The starting design was a 73-residue helical minibinder directed at an endolysin from an unclassified Caudoviricetes phage.

Target sequence: MTLIRKGSRGYDVKIIQEYLTKCGYDTNGVDGIFGGGSDKATRDFQKDFGLGVDGIVGNGTASKLLDIYWTDISDKAEDLPWMQEAFKDYFVSEVKGVKHSPKVLAFWKDAKLGGIKDDETPYCSGAVSAWLERSGIRSQRTAWARNYLNQGVKLEEPKFGAIVVFSRGKGGHVGFVTGVTKDGSQIRVLGANQSDSVNERMFDVNRVLGYRNPHQDSTLPDAPITDSDVTSNNEA

Starting binder: MSELEKLIDQAIAEVKAQKTDDDATAVLAKYKPLIKGLIKDPELANILNGMTKEQDKQEIIGELKHLRGEAQQ

Modelled complex:
């Protein structure tokens, strides 16, 4: 599990500061350095939403933060149940070596891929499959990321909640669109197996193989404009 | 363990031993007709036939593990 607290630094800190700020909890800047302002904002959020008040952002606090922002404040995920399922797993990570993460193993089970019994197999496609199946949407049920080019209805542009498939050598990476940079050069992606966890990262648009609306009866909103800070190259 | 299960396990092990995605693809191409020859269940055949050249080594291993789990049932 990814944990962010006072003294933490990096892109995940910047993303959490952004969500706190957008929810009305002033972090005294969005700079990727979790300081006293971030600690206070986190504790205030935790108190207001009935969470344990410890100033630590893990799966519980992060999932609530994403749900509040995307479902209640911006409304973009209000009718996108697969996005709501994905938010519940924010900061879930694989466990290297000694034991298997129960939440990563649950991705394989819920994706109907129960023959995969470890958290060492790359799980971006398994997580997307699990989130769709948990929402009542038939998935591709696959560990093969590029198979997601066959899901649902083709889109010509990134929409919020769309499946996006990227090239990675002969293989691929798959996740959901949460934002686009103003110049359109990068896509913000909520996905699993990105820097070893479920999180959000930026990907270059030139790696995009396609976008899909995962469910033909759903209408996806426009993707919000986002910052262009960090491009992911470690999504395996 | 069935002959099918043993052959899939051999395929997984040999793919894991490869250093490049191209070599992993070549190992898959070697094993696909052998595995296909042992499959009687159309659902298993569909899984195997879905595997293509557009996978990396880790994705090939993941799909073979999926096939292995379905063959056990």
């Amino acid at each position: 599990m990814t944990l962010i607290r006072k003294g933490s630094r990096g892109y995940d800190v910047k993303i959490i500061q952004e969500y706190l700020t957008k929810c009305g909890y002033d972090t005294n800047g969005v700079d990727g350095i979790f300081g006293g302002g971030s600690d206070k904002a986190t504790r205030d959020f935790q108190k207001d939403f009935g969470l344990g008040v410890d100033g630590i952002v893990g799966n519980g606090t992060a999932s609530k933060l994403l749900d509040i922002y995307w479902t209640d404040i911006s409304d973009k995920a209000e009718d996108l149940p697969w996005m709501q399922e994905a938010f519940k797993d924010y900061f879930v990570s694989e466990v290297k070596g000694v034991k298997h993460s129960p939440k990563v193993l649950a991705f394989w089970k819920d994706a109907k891929l129960g023959g995969i019994k470890d958290d060492e197999t790359p799980y971006c496609s398994g997580a997307v499959s699990a989130w769709l199946e948990r929402s009542g949407i038939r998935s591709q049920r696959t560990a093969w990321a590029r198979n997601y080019l066959n899901q649902g209805v083709k889109l010509e542009e990134p929409k919020f909640g769309a499946i996006v498939v990227f090239s990675r050598g002969k293989g691929g990476h798959v996740g959901f669109v949460t934002g686009v940079t103003k110049d359109g050069s990068q896509i913000r992606v909520l996905g699993a197996n990105q820097s070893d966890s479920v999180n959000e990262r930026m990907f270059d648009v030139n790696r995009v193989l396609g976008y899909r609306n995962p469910h033909q009866d759903s209408t996806l909103p426009d993707a919000p404009i986002t910052d262009s800070d960090v491009t992911s190259n470690n999504e395996a | 363990m069935s002959e099918l299960e043993k052959l899939i396990d051999q395929a997984i092990a040999e793919v894991k031993a490869q250093k490049t995605d191209d070599d992993a693809t070549a190992v898959l191409a070697k094993y696909k007709p052998l595995i296909k020859g042992l499959i009687k269940d159309p659902e298993l055949a569909n899984i195997l036939n879905g595997m293509t050249k557009e996978q990396d080594k880790q994705e090939i291993i993941g799909e073979l593990k999926h096939l292995r789990g379905e063959a056990q049932q």

All structures were predicted, and effects on binding were computed from those models rather than measured. Residues numbered up to 73 belong to the binder, and those above 100 to the target.

The binder sat around target Trp144, which met Thr52, Glu54, Gln55, Glu59 and Glu63. Helix 2 held target Lys170 through Asp21, Asp22 and Thr25, while helix 4 ran past target Pro122, Ile116 and Leu113.

## Candidate 1

D21W+E54Y+Q55Y+K65T introduced three aromatic rings and shortened a lysine. Asp21 had touched Lys170, Glu54 Trp144, and Gln55 both, while Lys65 had engaged Ile116, Asp118 and Thr121. Predicted affinity decreased sharply. No reliable pose emerged, possibly because the rings crowded the interface.

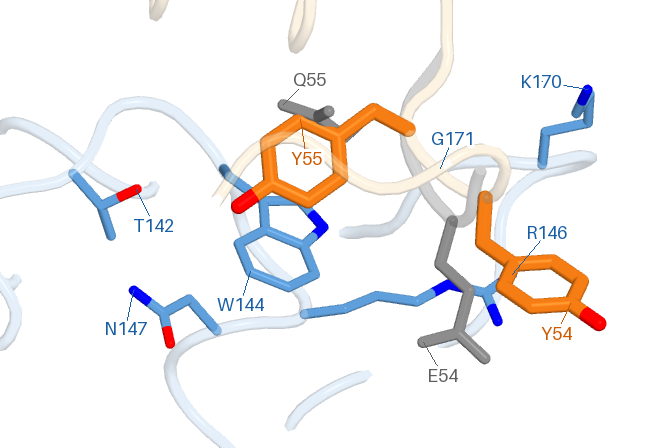
E54Y and Q55Y overlaid on the earlier pose near Trp144 and Lys170, with old side chains gray, new ones orange and target residues blue. The close-ups each come from a single predicted structure, whose polar contacts are dashed; the text counts only contacts that most of the models share.

## Candidate 2

D56A removed a loop carboxylate that formed a salt bridge with target Arg168 and lay against Gly171. The candidate scored far below the baseline and could not be placed with confidence. The salt bridge, or aspartate's ability to shape a turn, may have steadied this loop.

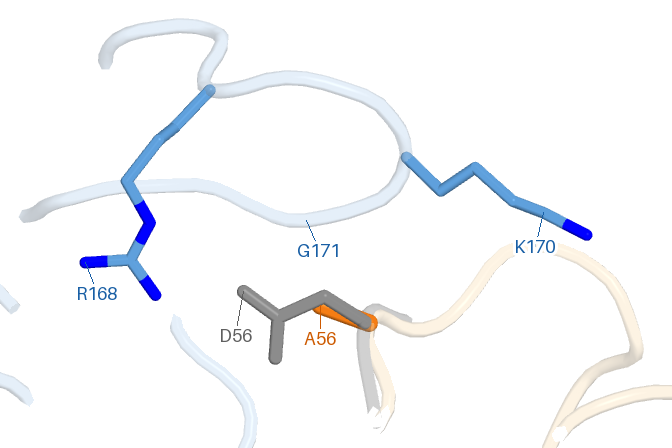
D56A overlaid on the earlier pose beside target Arg168, Lys170 and Gly171.

## Candidate 3

Q58L+E59V+G62L made helix 4 more hydrophobic. Gln58 had rested on Pro122, Glu59 had met Trp144 and hydrogen-bonded to the Ala145 backbone, and Gly62 had grazed Ile116, Thr121 and Ala143. A large decrease in predicted affinity followed, with no dependable pose. Valine's side chain cannot supply that hydrogen bond, and leucine may not fit where glycine sat, but neither cause was isolated.

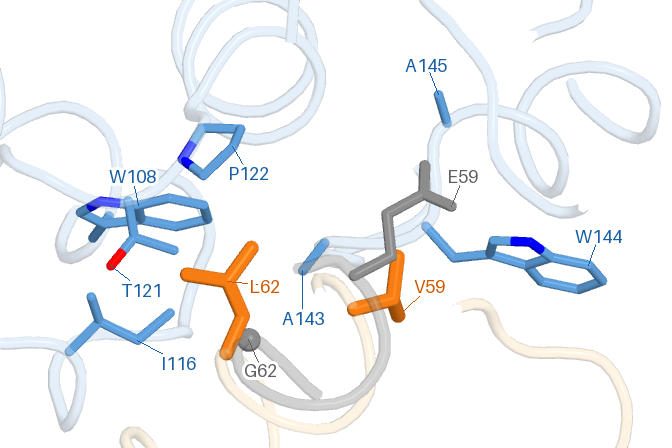
G62L and E59V near target Ile116, Thr121, Trp144 and Ala145.

## Candidate 4

E54S shortened a loop residue that made a backbone hydrogen bond with target Trp144. It scored far below the baseline, and its placement was uncertain. Serine could in principle keep that bond, so its smaller nonpolar surface or a change in loop shape may have been responsible.

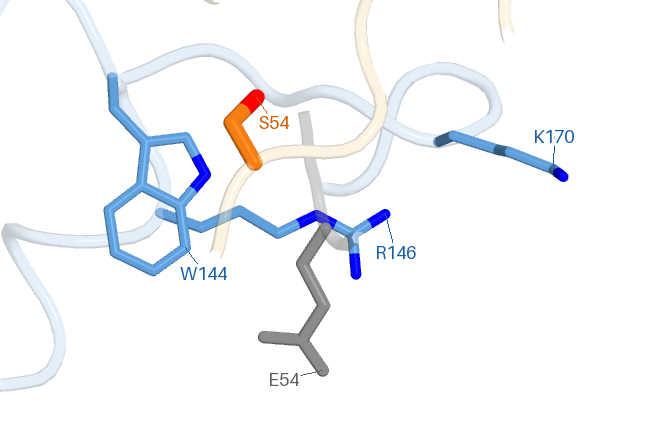
E54S with target Trp144, Arg146 and Lys170.

## Candidate 5

E70L replaced a helix 4 glutamate that only brushed target Lys112. Predicted affinity increased, and this became the baseline. Leu70 made no persistent target contact, leaving the gain unexplained.

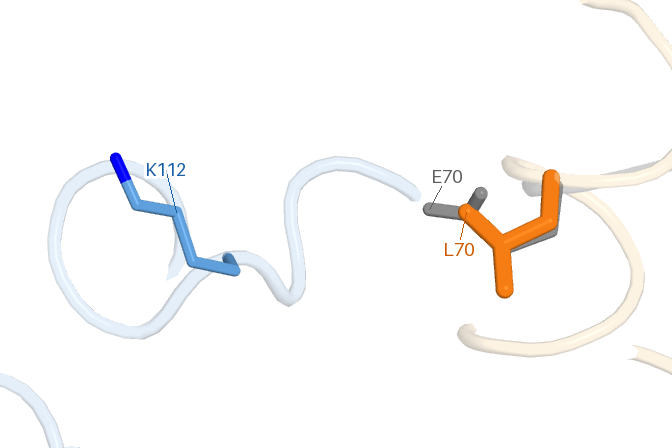
E70L beside target Lys112.

## Candidate 6

Q55E put a charge on the loop residue that lay against Trp144 and shared a backbone-to-backbone hydrogen bond with Lys170. Predicted affinity decreased steeply, and no trustworthy pose remained. Glutamate is about the size of glutamine, so the likely cost was partly burying a charge beside the tryptophan ring.

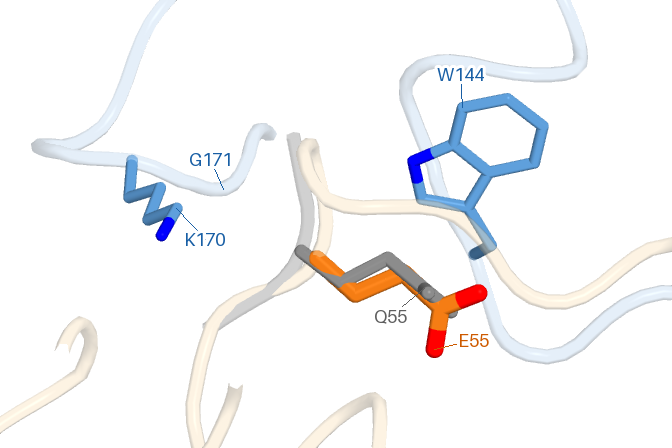
Q55E among target Trp144, Lys170 and Gly171.

## Candidate 7

E54V placed a branched, nonpolar side chain where glutamate had made its backbone bond with Trp144. The candidate scored above the baseline and replaced it. Val54 and Lys53 now packed against Trp144, Gln55 shifted its packing to Lys170, and Asp21 and Thr25 released Lys170. Valine probably offered the ring a nonpolar surface that serine lacked, without glutamate's charge.

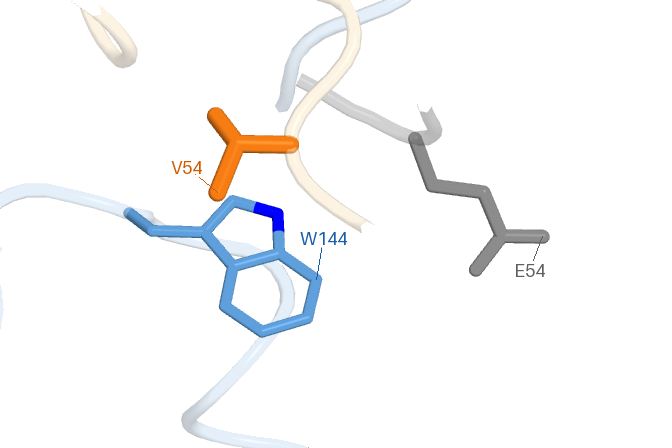
E54V at target Trp144, with the old binder overlaid on the new pose.

## Candidate 8

G37D+G50N+I61V altered helices 2, 3 and 4. Only Gly50 had reached the target, lightly touching Trp144. Predicted affinity increased, and all three mutations were kept. Asn50 remained a marginal contact and the other two made no steady ones, so the contacts did not explain the result.

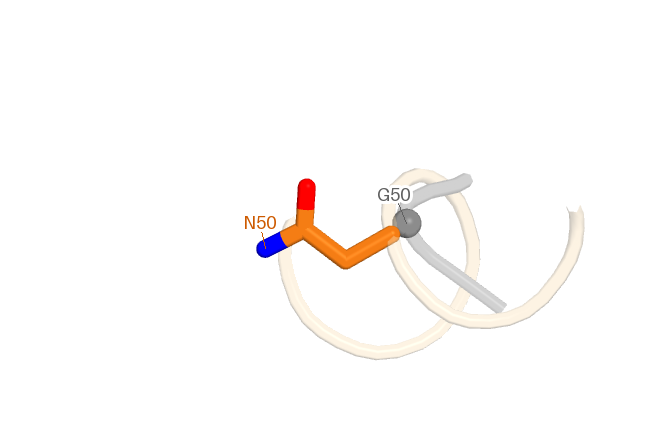
G50N, with no target residue close enough to draw.

## Candidate 9

Q18A+Q55A+D56S+K65L trimmed four polar side chains. Gln18 had no steady partner, Gln55 had touched Lys170, Asp56 by now met only Gly171, and Lys65 had contacted Ile116 and paired with Asp118. The combination scored above the baseline and was carried forward.

Ala55 packed against Trp144 and bonded backbone to backbone with Lys170, Ser56 grazed Lys170 and Gly171, and Leu65 kept the Ile116 contact. Asp21 regained Lys170, Leu28 reached Trp144 and Asn50 bonded to Asn147, while Lys53 and Val54 stopped packing against Trp144. Leucine plausibly suited the nonpolar Ile116, and Asp56 may have become dispensable without its salt bridge, though no mutation could be credited alone.

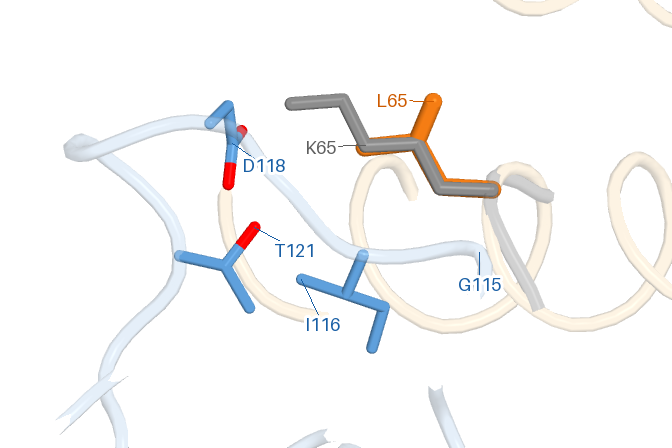
K65L near target Ile116, Asp118 and Thr121.

## Candidate 10

M51L exchanged a helix 3 methionine resting on target Trp144. Predicted affinity decreased. Leu51 still met the ring, and Thr52 and Val54 gained contacts there, but those of Leu28 and Lys53 disappeared, as did the Asn50 bond to Asn147. Branched leucine may have fitted less readily than flexible methionine.

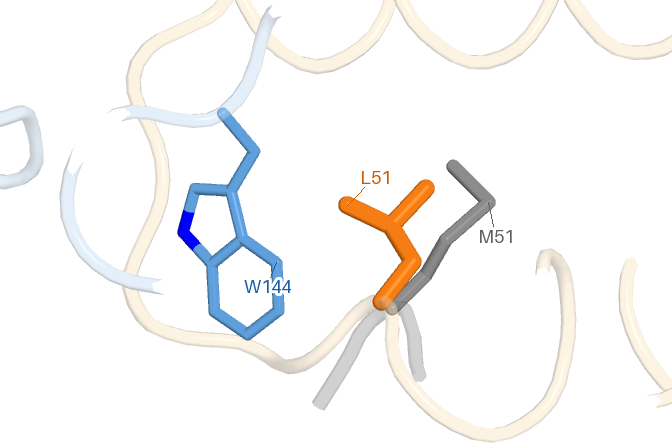
M51L against target Trp144.

## Candidate 11

K32M removed a helix 2 charge that had no lasting target contact. The result scored far below the baseline. Met32 also stayed clear of the target, yet Lys53 lost its contacts with Trp144, Arg146 and Leu149, suggesting an indirect effect.

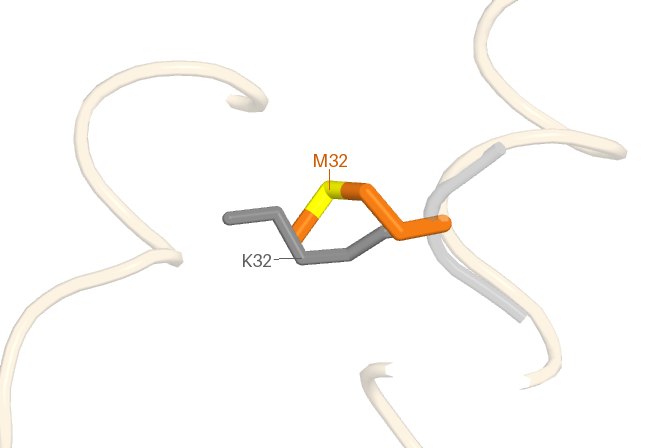
K32M, with no target residue within drawing range.

## Candidate 12

N46V+T52S changed helix 3, where Asn46 had no steady contact and Thr52 skimmed Trp144. Predicted affinity decreased greatly. Ser52 packed against Trp144, and Lys53 and Val54 gained backbone bonds, but Leu28 and Met51 left the ring and Asn50 released Asn147. The lost nonpolar packing may have outweighed the additions.

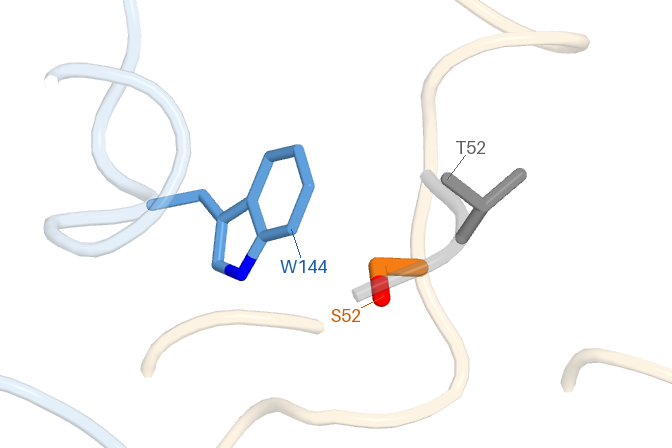
T52S beside target Trp144.

## Candidate 13

L28R+E59Y+E63L+H66F replaced three residues touching Trp144 and a histidine touching Leu113. Glu59 had also hydrogen-bonded to Ala145, Glu63 to Thr142 and Ala143, and His66 to Arg141. The candidate scored far below the baseline and had no reliable pose. Losing several bonds to the target backbone was a plausible cause, as was added bulk.

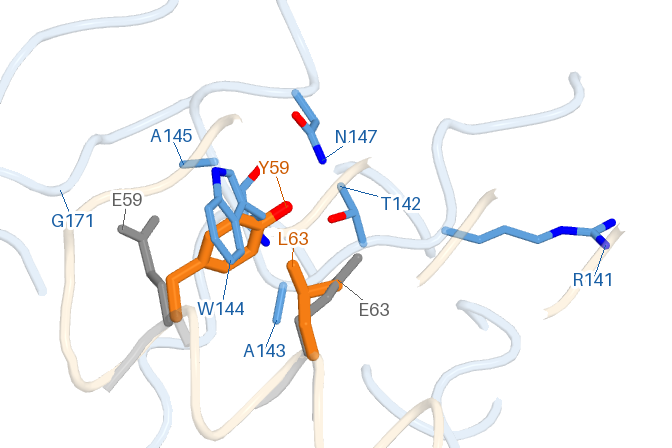
E59Y and E63L overlaid on the earlier pose along target Arg141 to Ala145.

## Candidate 14

K32M+L70E repeated the helix 2 mutation and restored the original Glu70. Neither replaced residue had steadily touched the target. Predicted affinity increased, making this the baseline.

Both positions stayed out of contact, but Glu43 formed a salt bridge with Arg138, and Ile47 packed against Trp144 and Asn147. Leu28 and Lys53 lost contacts with Trp144, and Asn50 its bond to Asn147. Helix 3 may have settled differently. Since K32M alone had scored far lower and Leu70 had earlier been favored, the effects appeared to depend on the surrounding sequence.

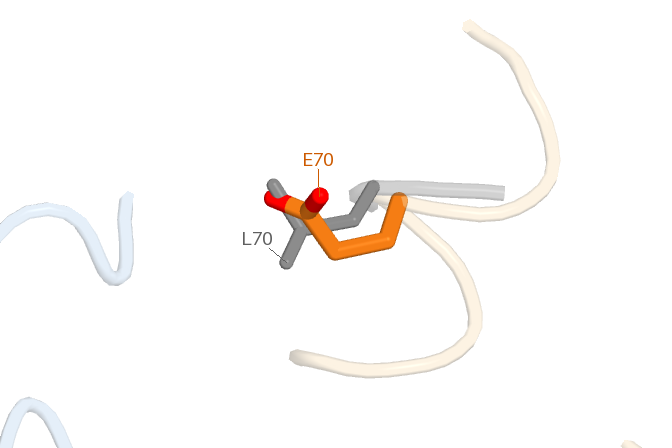
L70E, with no target residue near enough to show.

## Candidate 15

E63R reversed the charge of a residue hydrogen-bonded to target Thr142 and the Ala143 backbone. Predicted affinity decreased sharply, and the binder could not be confidently placed. Arginine is longer and donates hydrogen bonds, whereas this site probably requires an acceptor.

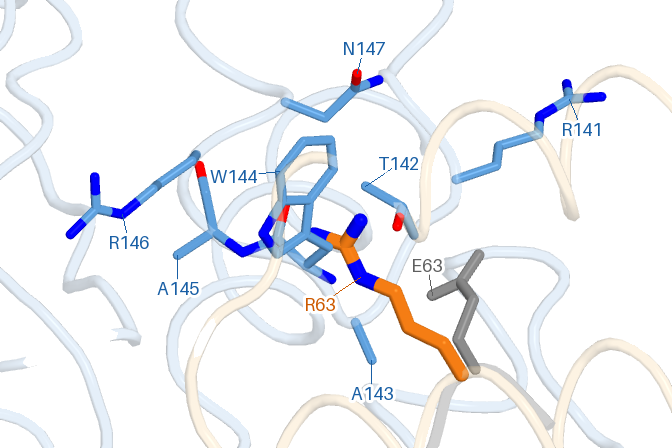
E63R overlaid on the earlier pose near target Thr142, Ala143 and Trp144.

## Candidate 16

N50G+K53F+V54E+L65K restored three starting residues and added a phenylalanine. Asn50 had touched Trp144, Lys53 had grazed Lys170, Val54 had engaged Trp144, Arg146 and Lys170, and Leu65 had lain against Ile116 and Asp118. The set scored far below the baseline.

Lys65 regained its Asp118 salt bridge and Gly50 bonded to Asn147, but Phe53 and Glu54 made only glancing contacts. Despite some new packing elsewhere, Ile47 left Trp144 and Asn147, and His66 left Ile116. Poorer nonpolar packing at these sites may explain the loss.

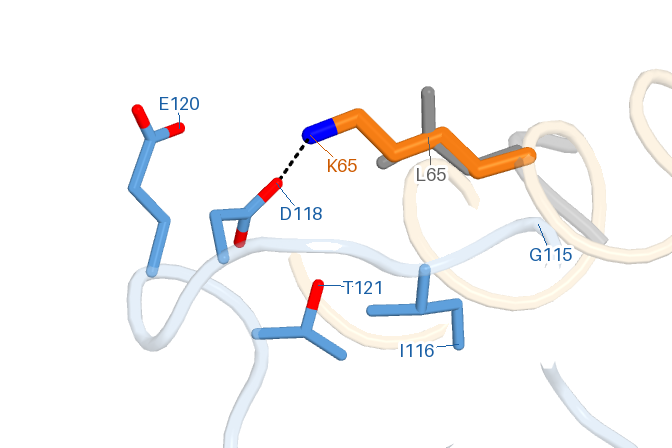
L65K near target Ile116, Asp118 and Thr121.

## Final design and target preferences

Candidate 14 was the best design and scored far above the start. It carried Q18A+K32M+G37D+G50N+E54V+Q55A+D56S+I61V+K65L, and its interface was predicted with confidence.

Final binder: MSELEKLIDQAIAEVKAAKTDDDATAVLAKYMPLIKDLIKDPELANILNNMTKVASKQEIVGELLHLRGEAQQ

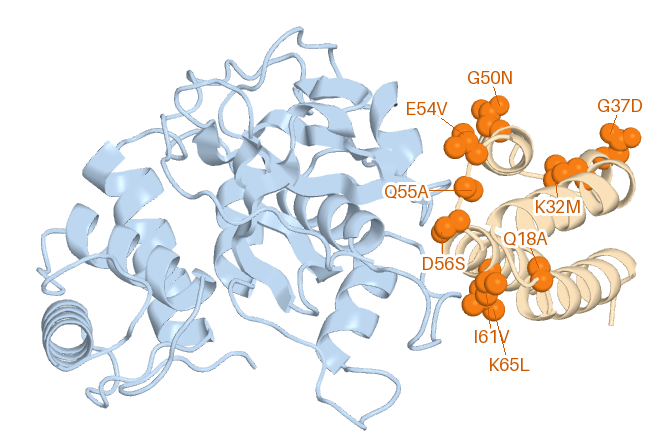
The final complex, with the target pale blue, the binder pale orange and side chains differing from the start as orange spheres.

The predictions favored a binder that surrounded target Trp144 with Ile47, Asn50, Met51 and Glu59, and offered the neighboring Thr142, Ala143 and Ala145 hydrogen-bond acceptors from Glu59 and Glu63. In the loop, they favored compact nonpolar residues, Val54 and Ala55, making backbone bonds with Trp144 and Lys170. Acidic Asp22 and Glu43 paired with target Lys170 and Arg138, while Leu65 and His66 covered the hydrophobic Ile116 and Leu113, although these four binder positions were never tested singly.

Single mutations argued against leucine at 51, serine at 54, glutamate at 55, arginine at 63 and, in the starting design, alanine at 56. Combined mutations also cautioned against aromatic rings in the loop and hydrophobic replacements for Glu59 and Glu63. Positions outside the interface, such as 32 and 70, changed predicted affinity too, and were best judged in combination.